Nanobody swaps against a Streptomyces phosphopantetheinyl transferase

A glycine at the end of a helix, with no side chain to shield its backbone, was the landmark of this site. Nearby lay exposed phenylalanines, several arginines, a proline-bearing loop and a patch where a second helix met a strand. The target was a 4'-phosphopantetheinyl transferase domain-containing protein from Streptomyces.

Target sequence: MDTPSQALALVVPTRVPTPYDPLWGHWLTPAEISFSHGFRRACEHLAARKAAKEAVARLLGCPADPRTWHAMEVHRVPGTAPTMALHGAPAQRLQNLRLPQPGISLTHANGYAAALAWFPARSAET

Starting nanobody: QVQLVESGGGLVQAGGSLRLSCAASGFTFSDYRMAWFRRAPGKEREFVAAISYNGRRTFYTDSVKGRFTISRDHAKNTVSLQMNSLRPEDTAVYYCATEEDYSDDNYWGQGTRVTVSA

Predicted starting complex, target first:
């Protein structure tokens, strides 16, 4: 099985909409957009969520389209790592491939948003 | 160093009111969304309320809508939770939090205990 164990995505700051542009709905759920608008630097938070979805889609081999993006949602609970909730086709792909729920990490540095997605290490399944 | 210090908890009878306060320091308060969470005995922390960086948007979990009001004061670097019509099921430790995407750590206060007696 040649499924990748991790994937990285970057979002370039000059290539994203302004924070209140409705175009963000192409990638993000209303909840993700509302959460991000809670911050003065909303664009960084929006871009980080876009990057997280791109990383998970690359990890799972899902197509880069709105149905994929809206079947994913980044959740944050303070004091815990961010998580990616998966539904629809992405969730079905995990089940079909018998893969565990992927982890995600978000960051913003030097004007870029980045996300890493990975599968936890596994030894065997029965 | 980020510090969040909650106050205003206590014992109150059902139907009563309390006002919680959170003093914030060590970060640019006016840039951040602020939230209140609570943990009831034997349960996980749950979201209660949040307020946008500029105070113009507020969000509440369904069980507190119409009873609780979140607000912020940028001159004092405080966020507050006015809790009215309290019920025994509101009994919990209440935590002030700021949410930050740039690091693995989110910042919590120490919590303030609210006990609502029947």
């Amino acid at each position: 099985m040649d499924t990748p164990s991790q994937a990285l995505a970057l979002v370039v700051p000059t290539r994203v909409p302004t924070p209140y542009d409705p175009l963000w709905g192409h990638w993000l759920t209303p909840a993700e957009i509302s959460f991000s608008h809670g911050f003065r630097r909303a664009c960084e938070h929006l871009a980080a969520r876009k990057a997280a979805k791109e990383a998970v889609a690359r990890l799972l081999g899902c197509p880069a389209d709105p149905r994929t993006w809206h079947a994913m949602e980044v959740h944050r609970v303070p004091g815990t790592a961010p998580t990616m909730a998966l539904h629809g086709a992405p969730a079905q792909r995990l089940q079909n491939l018998r893969l565990p729920q992927p982890g995600i990490s978000l960051t913003h540095a030097n004007g870029y948003a980045a996300a890493l997605a990975w599968f936890p290490a596994r030894s065997a399944e029965t | 160093q980020v510090q969040l210090v909650e106050s205003g908890g206590g014992l109150v009878q059902a139907g009563g009111s309390l006002r919680l306060s959170c003093a914030a320091s060590g970060f640019t308060f006016s840039d951040y969304r602020m939230a209140w969470f609570r943990r009831a005995p034997g349960k996980e922390r749950e979201f209660v309320a949040a307020i946008s960086y500029n105070g113009r948007r507020t969000f509440y979990t369904d069980s507190v809508k119409g009873r609780f009001t979140i607000s912020r004061d940028h001159a004092k670097n405080t966020v507050s939770l006015q809790m009215n019509s309290l019920r025994p099921e509101d009994t919990a430790v209440y935590y002030c939090a700021t949410e930050e995407d740039y690091s693995d750590d989110n910042y919590w206060g120490q919590g303030t205990r609210v006990t609502v007696s029947a």

All structures and outcomes here were computed predictions, untested by experiment. Numbering is sequential along each chain and follows no antibody scheme. Each round made swaps in the incumbent, the best nanobody so far, and was judged against it.

Round 1. R33T replaced a CDR1 arginine that lay against target F35, G38 and F39 and shared a backbone hydrogen bond with G38. Predicted affinity decreased, and the starting design stayed. The variant could not be placed reliably, but a short, branched threonine may have covered this largely nonpolar surface poorly.

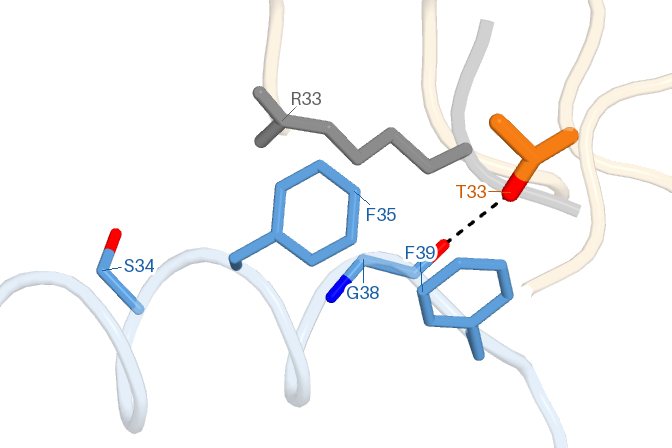
R33T, with the old side chain gray, the new one orange, and target S34, F35, G38 and F39 blue. These views use one predicted model apiece and draw its polar contacts as dashes; a bond that most other predictions lack is treated as absent in the text.

Round 2. R33M changed the same arginine over target F35, G38 and F39. The swap was expected to help and entered the incumbent. Methionine kept those neighbours without the backbone bond, while binder F37, F47 and F59 gained contacts with target G79, P78 and S34, respectively. Backbone bonds to target R40 were lost. A flexible, uncharged chain probably suited the phenylalanines better.

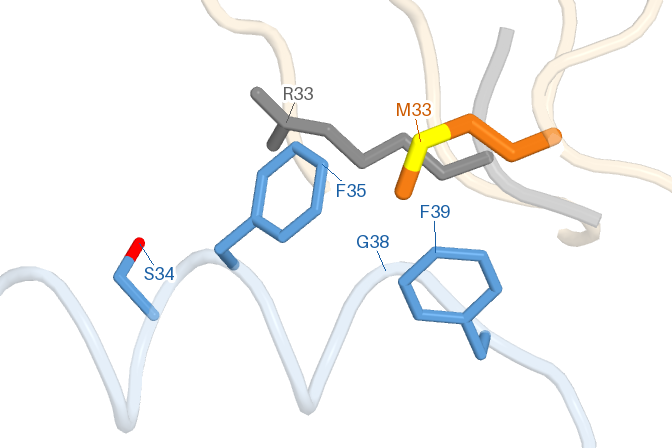
R33M beside target S34, F35, G38 and F39.

Round 3. Y53W came with D101E. In CDR2, Y53 had rested on target G38, F39 and R40; in CDR3, D101 had touched target F39 and H45 and paired with R49 and R76. Predicted affinity increased, and both swaps were carried forward. W53 retained a backbone bond to G38, and E101 held F39, H45 and R49 but released R76. The contacts did not explain the gain, and neither swap could be credited alone.

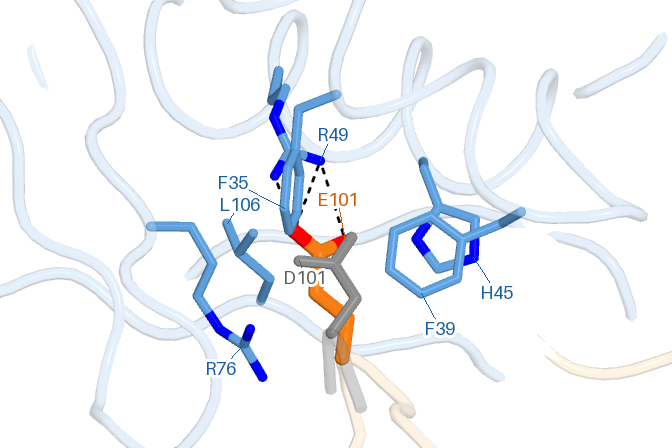
D101E among target F39, H45, R49 and R76.

Round 4. D31R and E99R reversed two charges: D31 in CDR1 had paired with target R40, and E99 in CDR3 with target R76, beside F39 and P78. The combination was predicted to be severely damaging and was dropped. No dependable pose emerged. Repulsion from the target's arginines was the likely cause, though either swap could have been responsible.

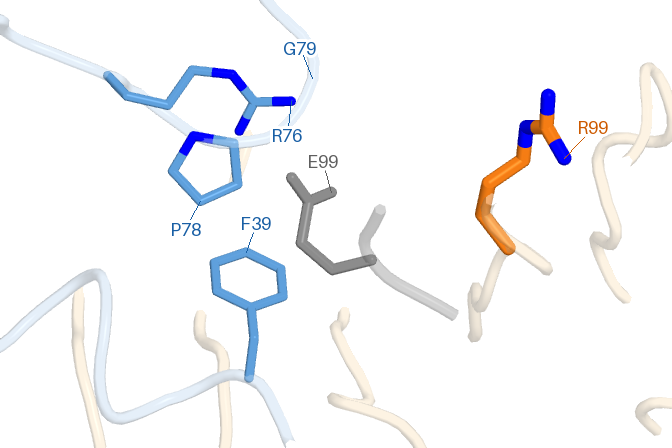
E99R, overlaid on the earlier pose, with target F39, R76, P78 and G79.

Round 5. Y102F removed the hydroxyl from a CDR3 ring seated against target H45, L106, T107 and H108. This was predicted to improve binding, so F102 was kept. The phenylalanine preserved those contacts and added E44 and A48. Presumably the plain ring settled more easily between helix and strand with no polar tip to accommodate.

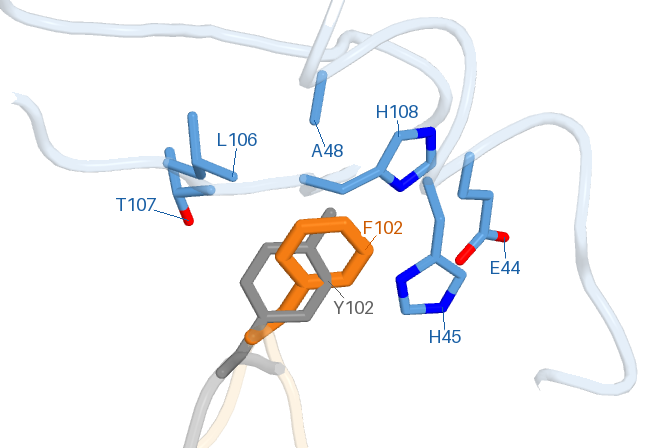
Y102F against target E44, H45, A48 and L106 to H108.

Round 6. S52G and E99W altered a CDR2 serine touching target G38 and the glutamate that met target F39, P78 and R76. Together they were predicted to be advantageous, and both joined the incumbent. G52 only grazed G38, but binder W53 and R57 closed onto it, and W53 bonded to the backbone of target H37. W99 spread across target F35, F39, R76 and P78. Burying that surface may have outweighed the lost salt bridge, although the room left by glycine could also have mattered.

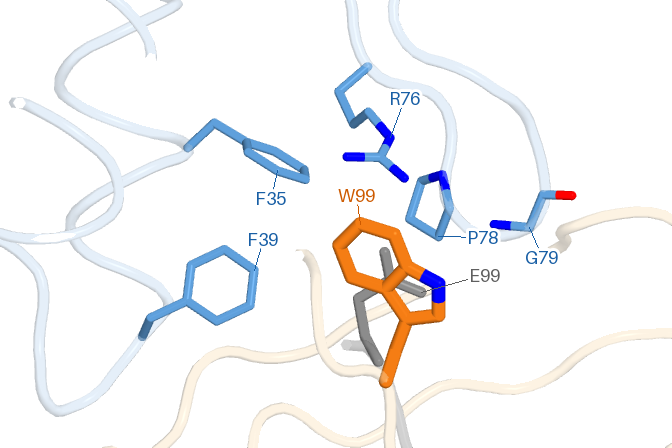
E99W amid target F35, F39, R76 and P78.

Round 7. M33Y put a ring in place of the methionine lying on target G38 and F39. The swap was expected to hurt, and methionine stayed. Tyrosine added a hydrogen bond to the backbone of target F35, but binder W53 lost its bond to F39 and binder F59 left S34. The rigid ring seemed to unsettle its neighbours.

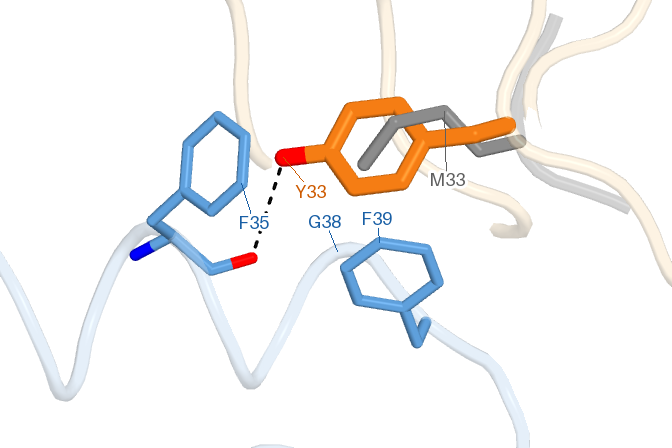
M33Y next to target F35, G38 and F39.

Round 8. F102H exchanged the ring spanning target E44, H45, A48 and L106 to H108 for a smaller, polar one. Predicted affinity fell, leaving the incumbent unchanged. Histidine merely brushed E44 and H45, which suggested that aromatic character without enough hydrophobic bulk was insufficient.

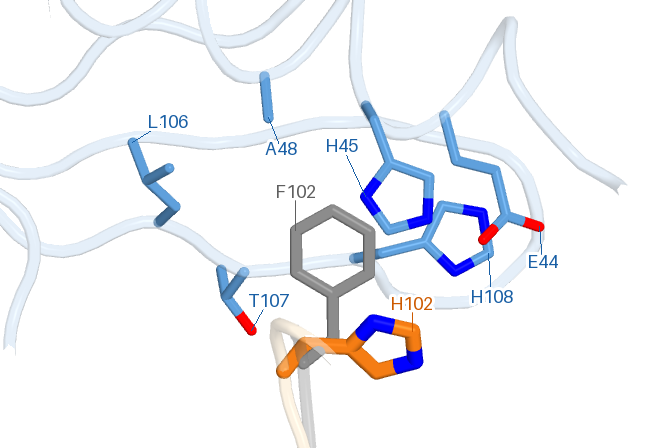
F102H with target E44, H45, A48 and L106 to H108.

Round 9. F102T shortened the same side chain between the target's helix and strand. It was predicted to impair binding and was set aside. Threonine touched target T107 and hydrogen-bonded to H108, but no longer reached the helix or L106. The polar bond apparently could not repay the lost packing.

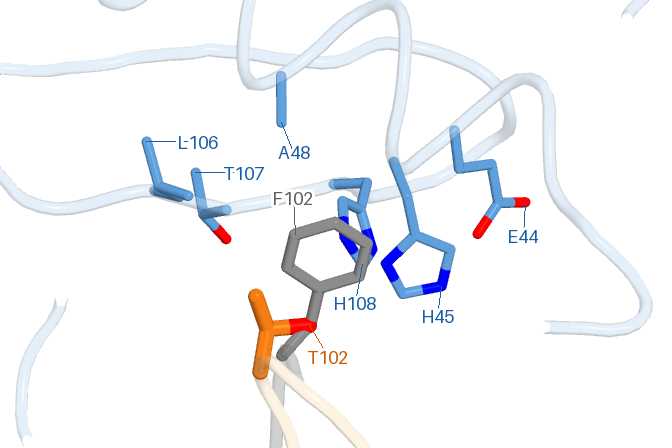
F102T near target H45, A48, T107 and H108.

Round 10. S30G accompanied E101R. In CDR1, S30 had only skimmed target R40, whereas E101 hydrogen-bonded to target H45 and by now paired with both R49 and R76. Predicted affinity decreased sharply, and neither swap was retained. The variant had no trustworthy pose, plausibly because a positive charge now faced those arginines.

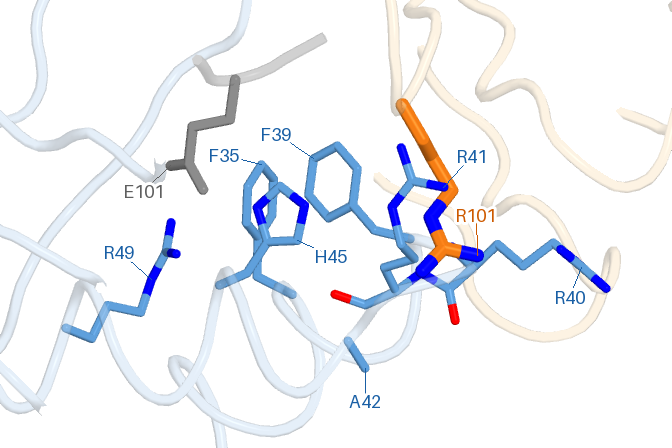
E101R, overlaid on the earlier pose, with target F39, R40, H45 and R49.

Round 11. W53Q and W99D replaced two tryptophans. W53 had hydrogen-bonded along the target backbone from H37 to F39 and leaned on R40, while W99 had covered target F35, F39, R76 and P78. The pair was expected to hurt badly and was discarded. The nanobody adopted a different pose, with Q53 against target W118 and D99 paired with R76. Losing so much aromatic surface probably unseated it.

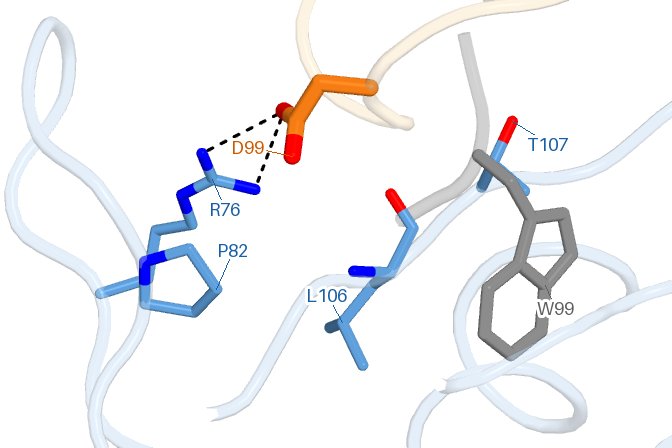
W99D, with the old binder overlaid on the new pose, near target R76, P82, L106 and T107.

Round 12. W53Q alone changed the tryptophan lying along target H37 to R40. This was predicted to be highly damaging, so W53 remained. The pose again shifted, and glutamine found no lasting partner. This swap was thus enough to dislodge the modelled nanobody, implying that a broad ring held CDR2 against the target backbone.

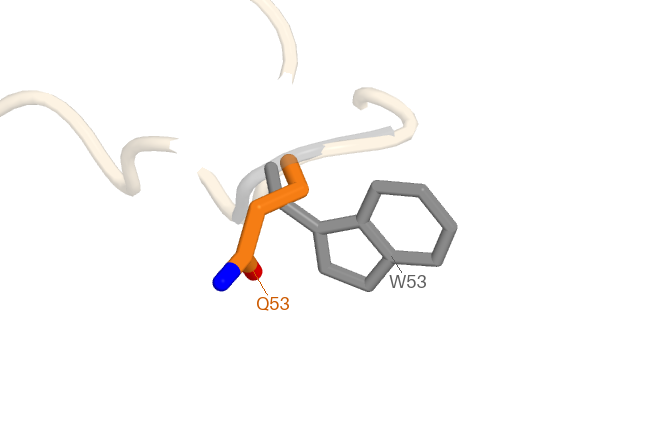
W53Q, with the old binder overlaid on the new pose and no target residue near enough to draw.

Round 13. W53Y and W99D revisited the tryptophans on target H37 to R40 and on F35, F39, R76 and P78. Predicted affinity decreased, and the incumbent stood. Y53 kept the G38 backbone bond and contact with F39 and R40, but not the bonds to H37 and F39. D99 engaged R76, P78 and G79 while abandoning the phenylalanines. The milder loss than in round 11 suggested that tyrosine supplied packing that glutamine could not.

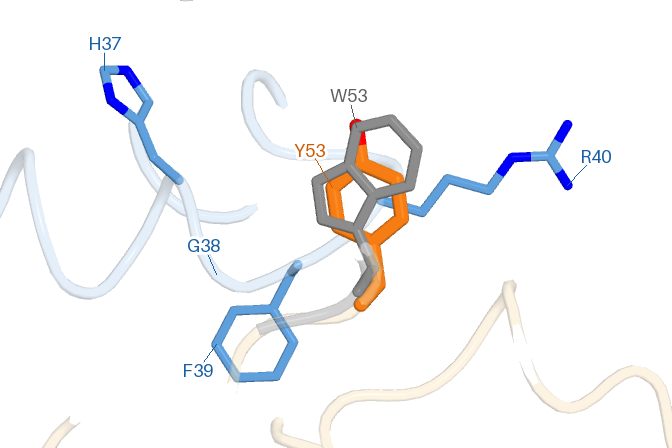
W53Y along target H37, G38, F39 and R40.

Round 14. F59Y and F102R changed a CDR2 ring on target S34 and F35 and the CDR3 ring between the target's helix and strand. They were predicted to impair binding greatly, and neither was adopted. Y59 stayed on F35 and bonded to the S34 backbone, while R102 touched only target H108. The vacated patch seemed the likelier cause, but F59Y was never tried alone.

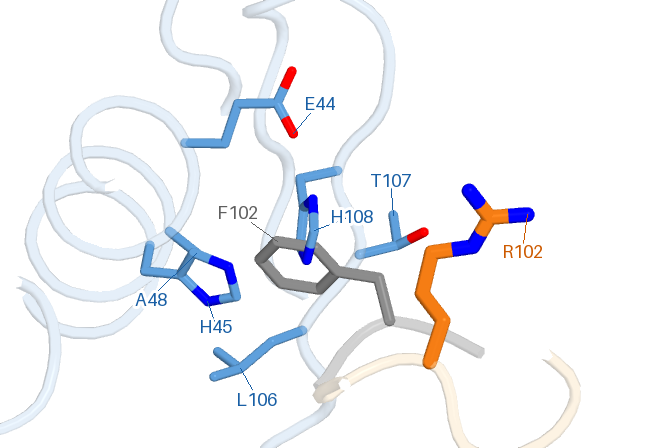
F102R facing target E44, H45, A48 and L106 to H108.

Round 15. E101D and F102Y restored two starting residues, where glutamate had engaged target F39, H45, R49 and R76 and phenylalanine had filled the adjacent patch. A large decrease in predicted affinity followed, and the incumbent held. D101 lost the R76 salt bridge, Y102 bonded to the backbone of target E44, and the binder's framework residues F37 and F47 lost contacts with target V77 to G79. Small CDR3 changes may therefore have altered how the framework sat.

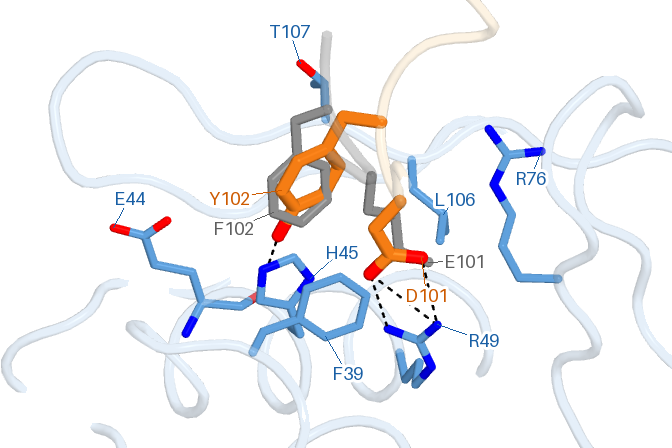
F102Y and E101D with target E44, H45, R49, R76 and L106.

Round 16. W99D and E101D replaced the tryptophan over target F35, F39, R76 and P78 and the glutamate bridging target R49 and R76. The pair was predicted to be very damaging and was not kept. D99 paired with R76 but left both phenylalanines, while D101 preserved all of glutamate's partners. Lost aromatic packing was a plausible cause; the contacts revealed no cost of the shorter acid at 101.

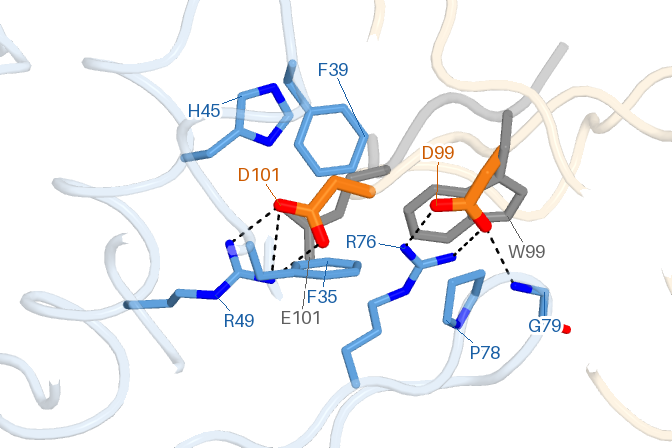
E101D and W99D among target F35, F39, H45, R49, R76 and P78.

Round 17. S30G by itself trimmed the serine that skimmed target R40. It was predicted to be tolerated, with essentially no change, and the incumbent kept serine. Glycine made no steady contact, so the position appeared peripheral. That pointed to E101R as the source of the loss in round 10.

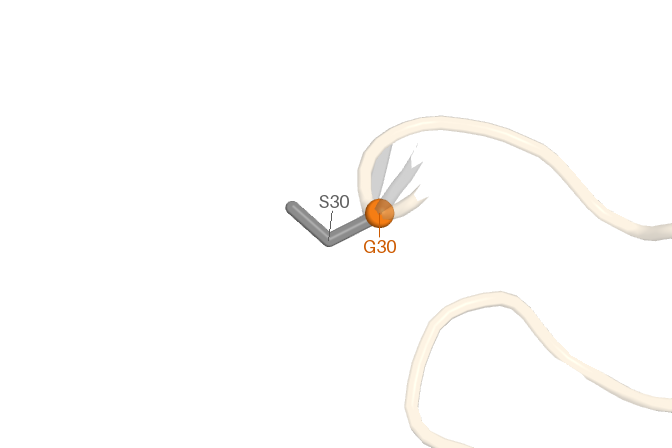
S30G, with no target residue close enough to draw.

Round 18. F102E put an acid in place of the ring contacting target E44, H45, A48 and L106 to H108. The swap was expected to hurt, and phenylalanine remained. Glutamate paired with target R76 and retained only L106 from the old patch. Once more, a polar interaction seemed a poor trade for broad packing.

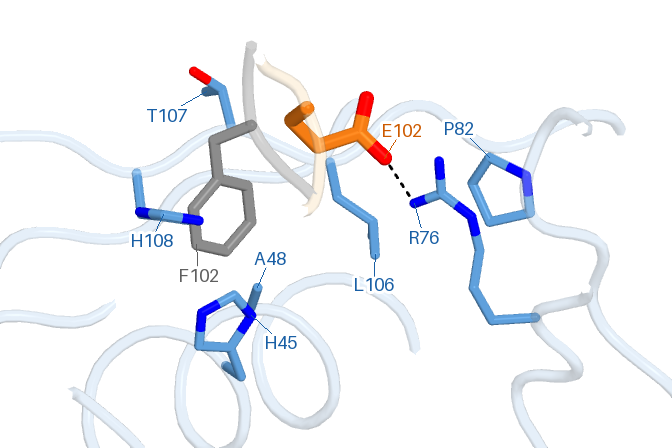
F102E near target H45, R76, L106 and H108.

The best design overall was the incumbent from round 6, carrying R33M, S52G, Y53W, E99W, D101E and Y102F. Its predicted affinity was far higher than that of the start, and its interface was modelled with confidence.

Final nanobody: QVQLVESGGGLVQAGGSLRLSCAASGFTFSDYMMAWFRRAPGKEREFVAAIGWNGRRTFYTDSVKGRFTISRDHAKNTVSLQMNSLRPEDTAVYYCATWEEFSDDNYWGQGTRVTVSA

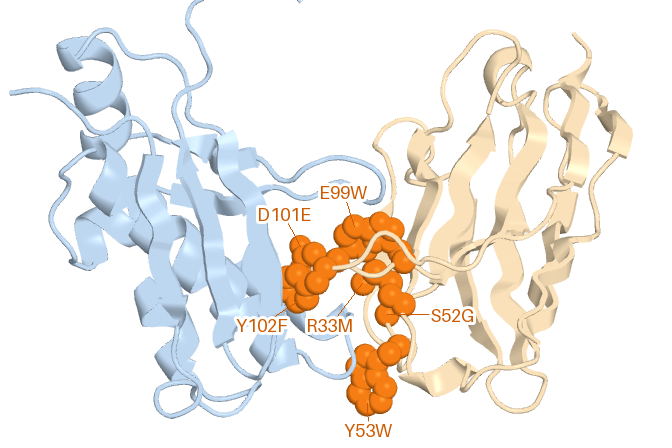
The final complex, with the target pale blue, the binder pale orange and side chains that differ from the start as orange spheres.

The predictions favored a binder with three aromatic anchors and a well-placed acid. Position 53 did best with tryptophan along the target backbone around G38, and position 99 with tryptophan across target F35, F39 and P78, though that swap arrived together with glycine at 52. Position 102 preferred phenylalanine between the target's helix and strand, and position 101 glutamate facing target H45, R49 and R76, a preference seen only in paired swaps. In support, a flexible methionine suited binder position 33, D31 paired with target R40, and framework F37 and F47 covered the loop around target P78.

The predictions disfavored arginines aimed at the target's own arginines, threonine or tyrosine at binder position 33, and polar or charged replacements for the aromatic anchors, even when these offered a new hydrogen bond or salt bridge.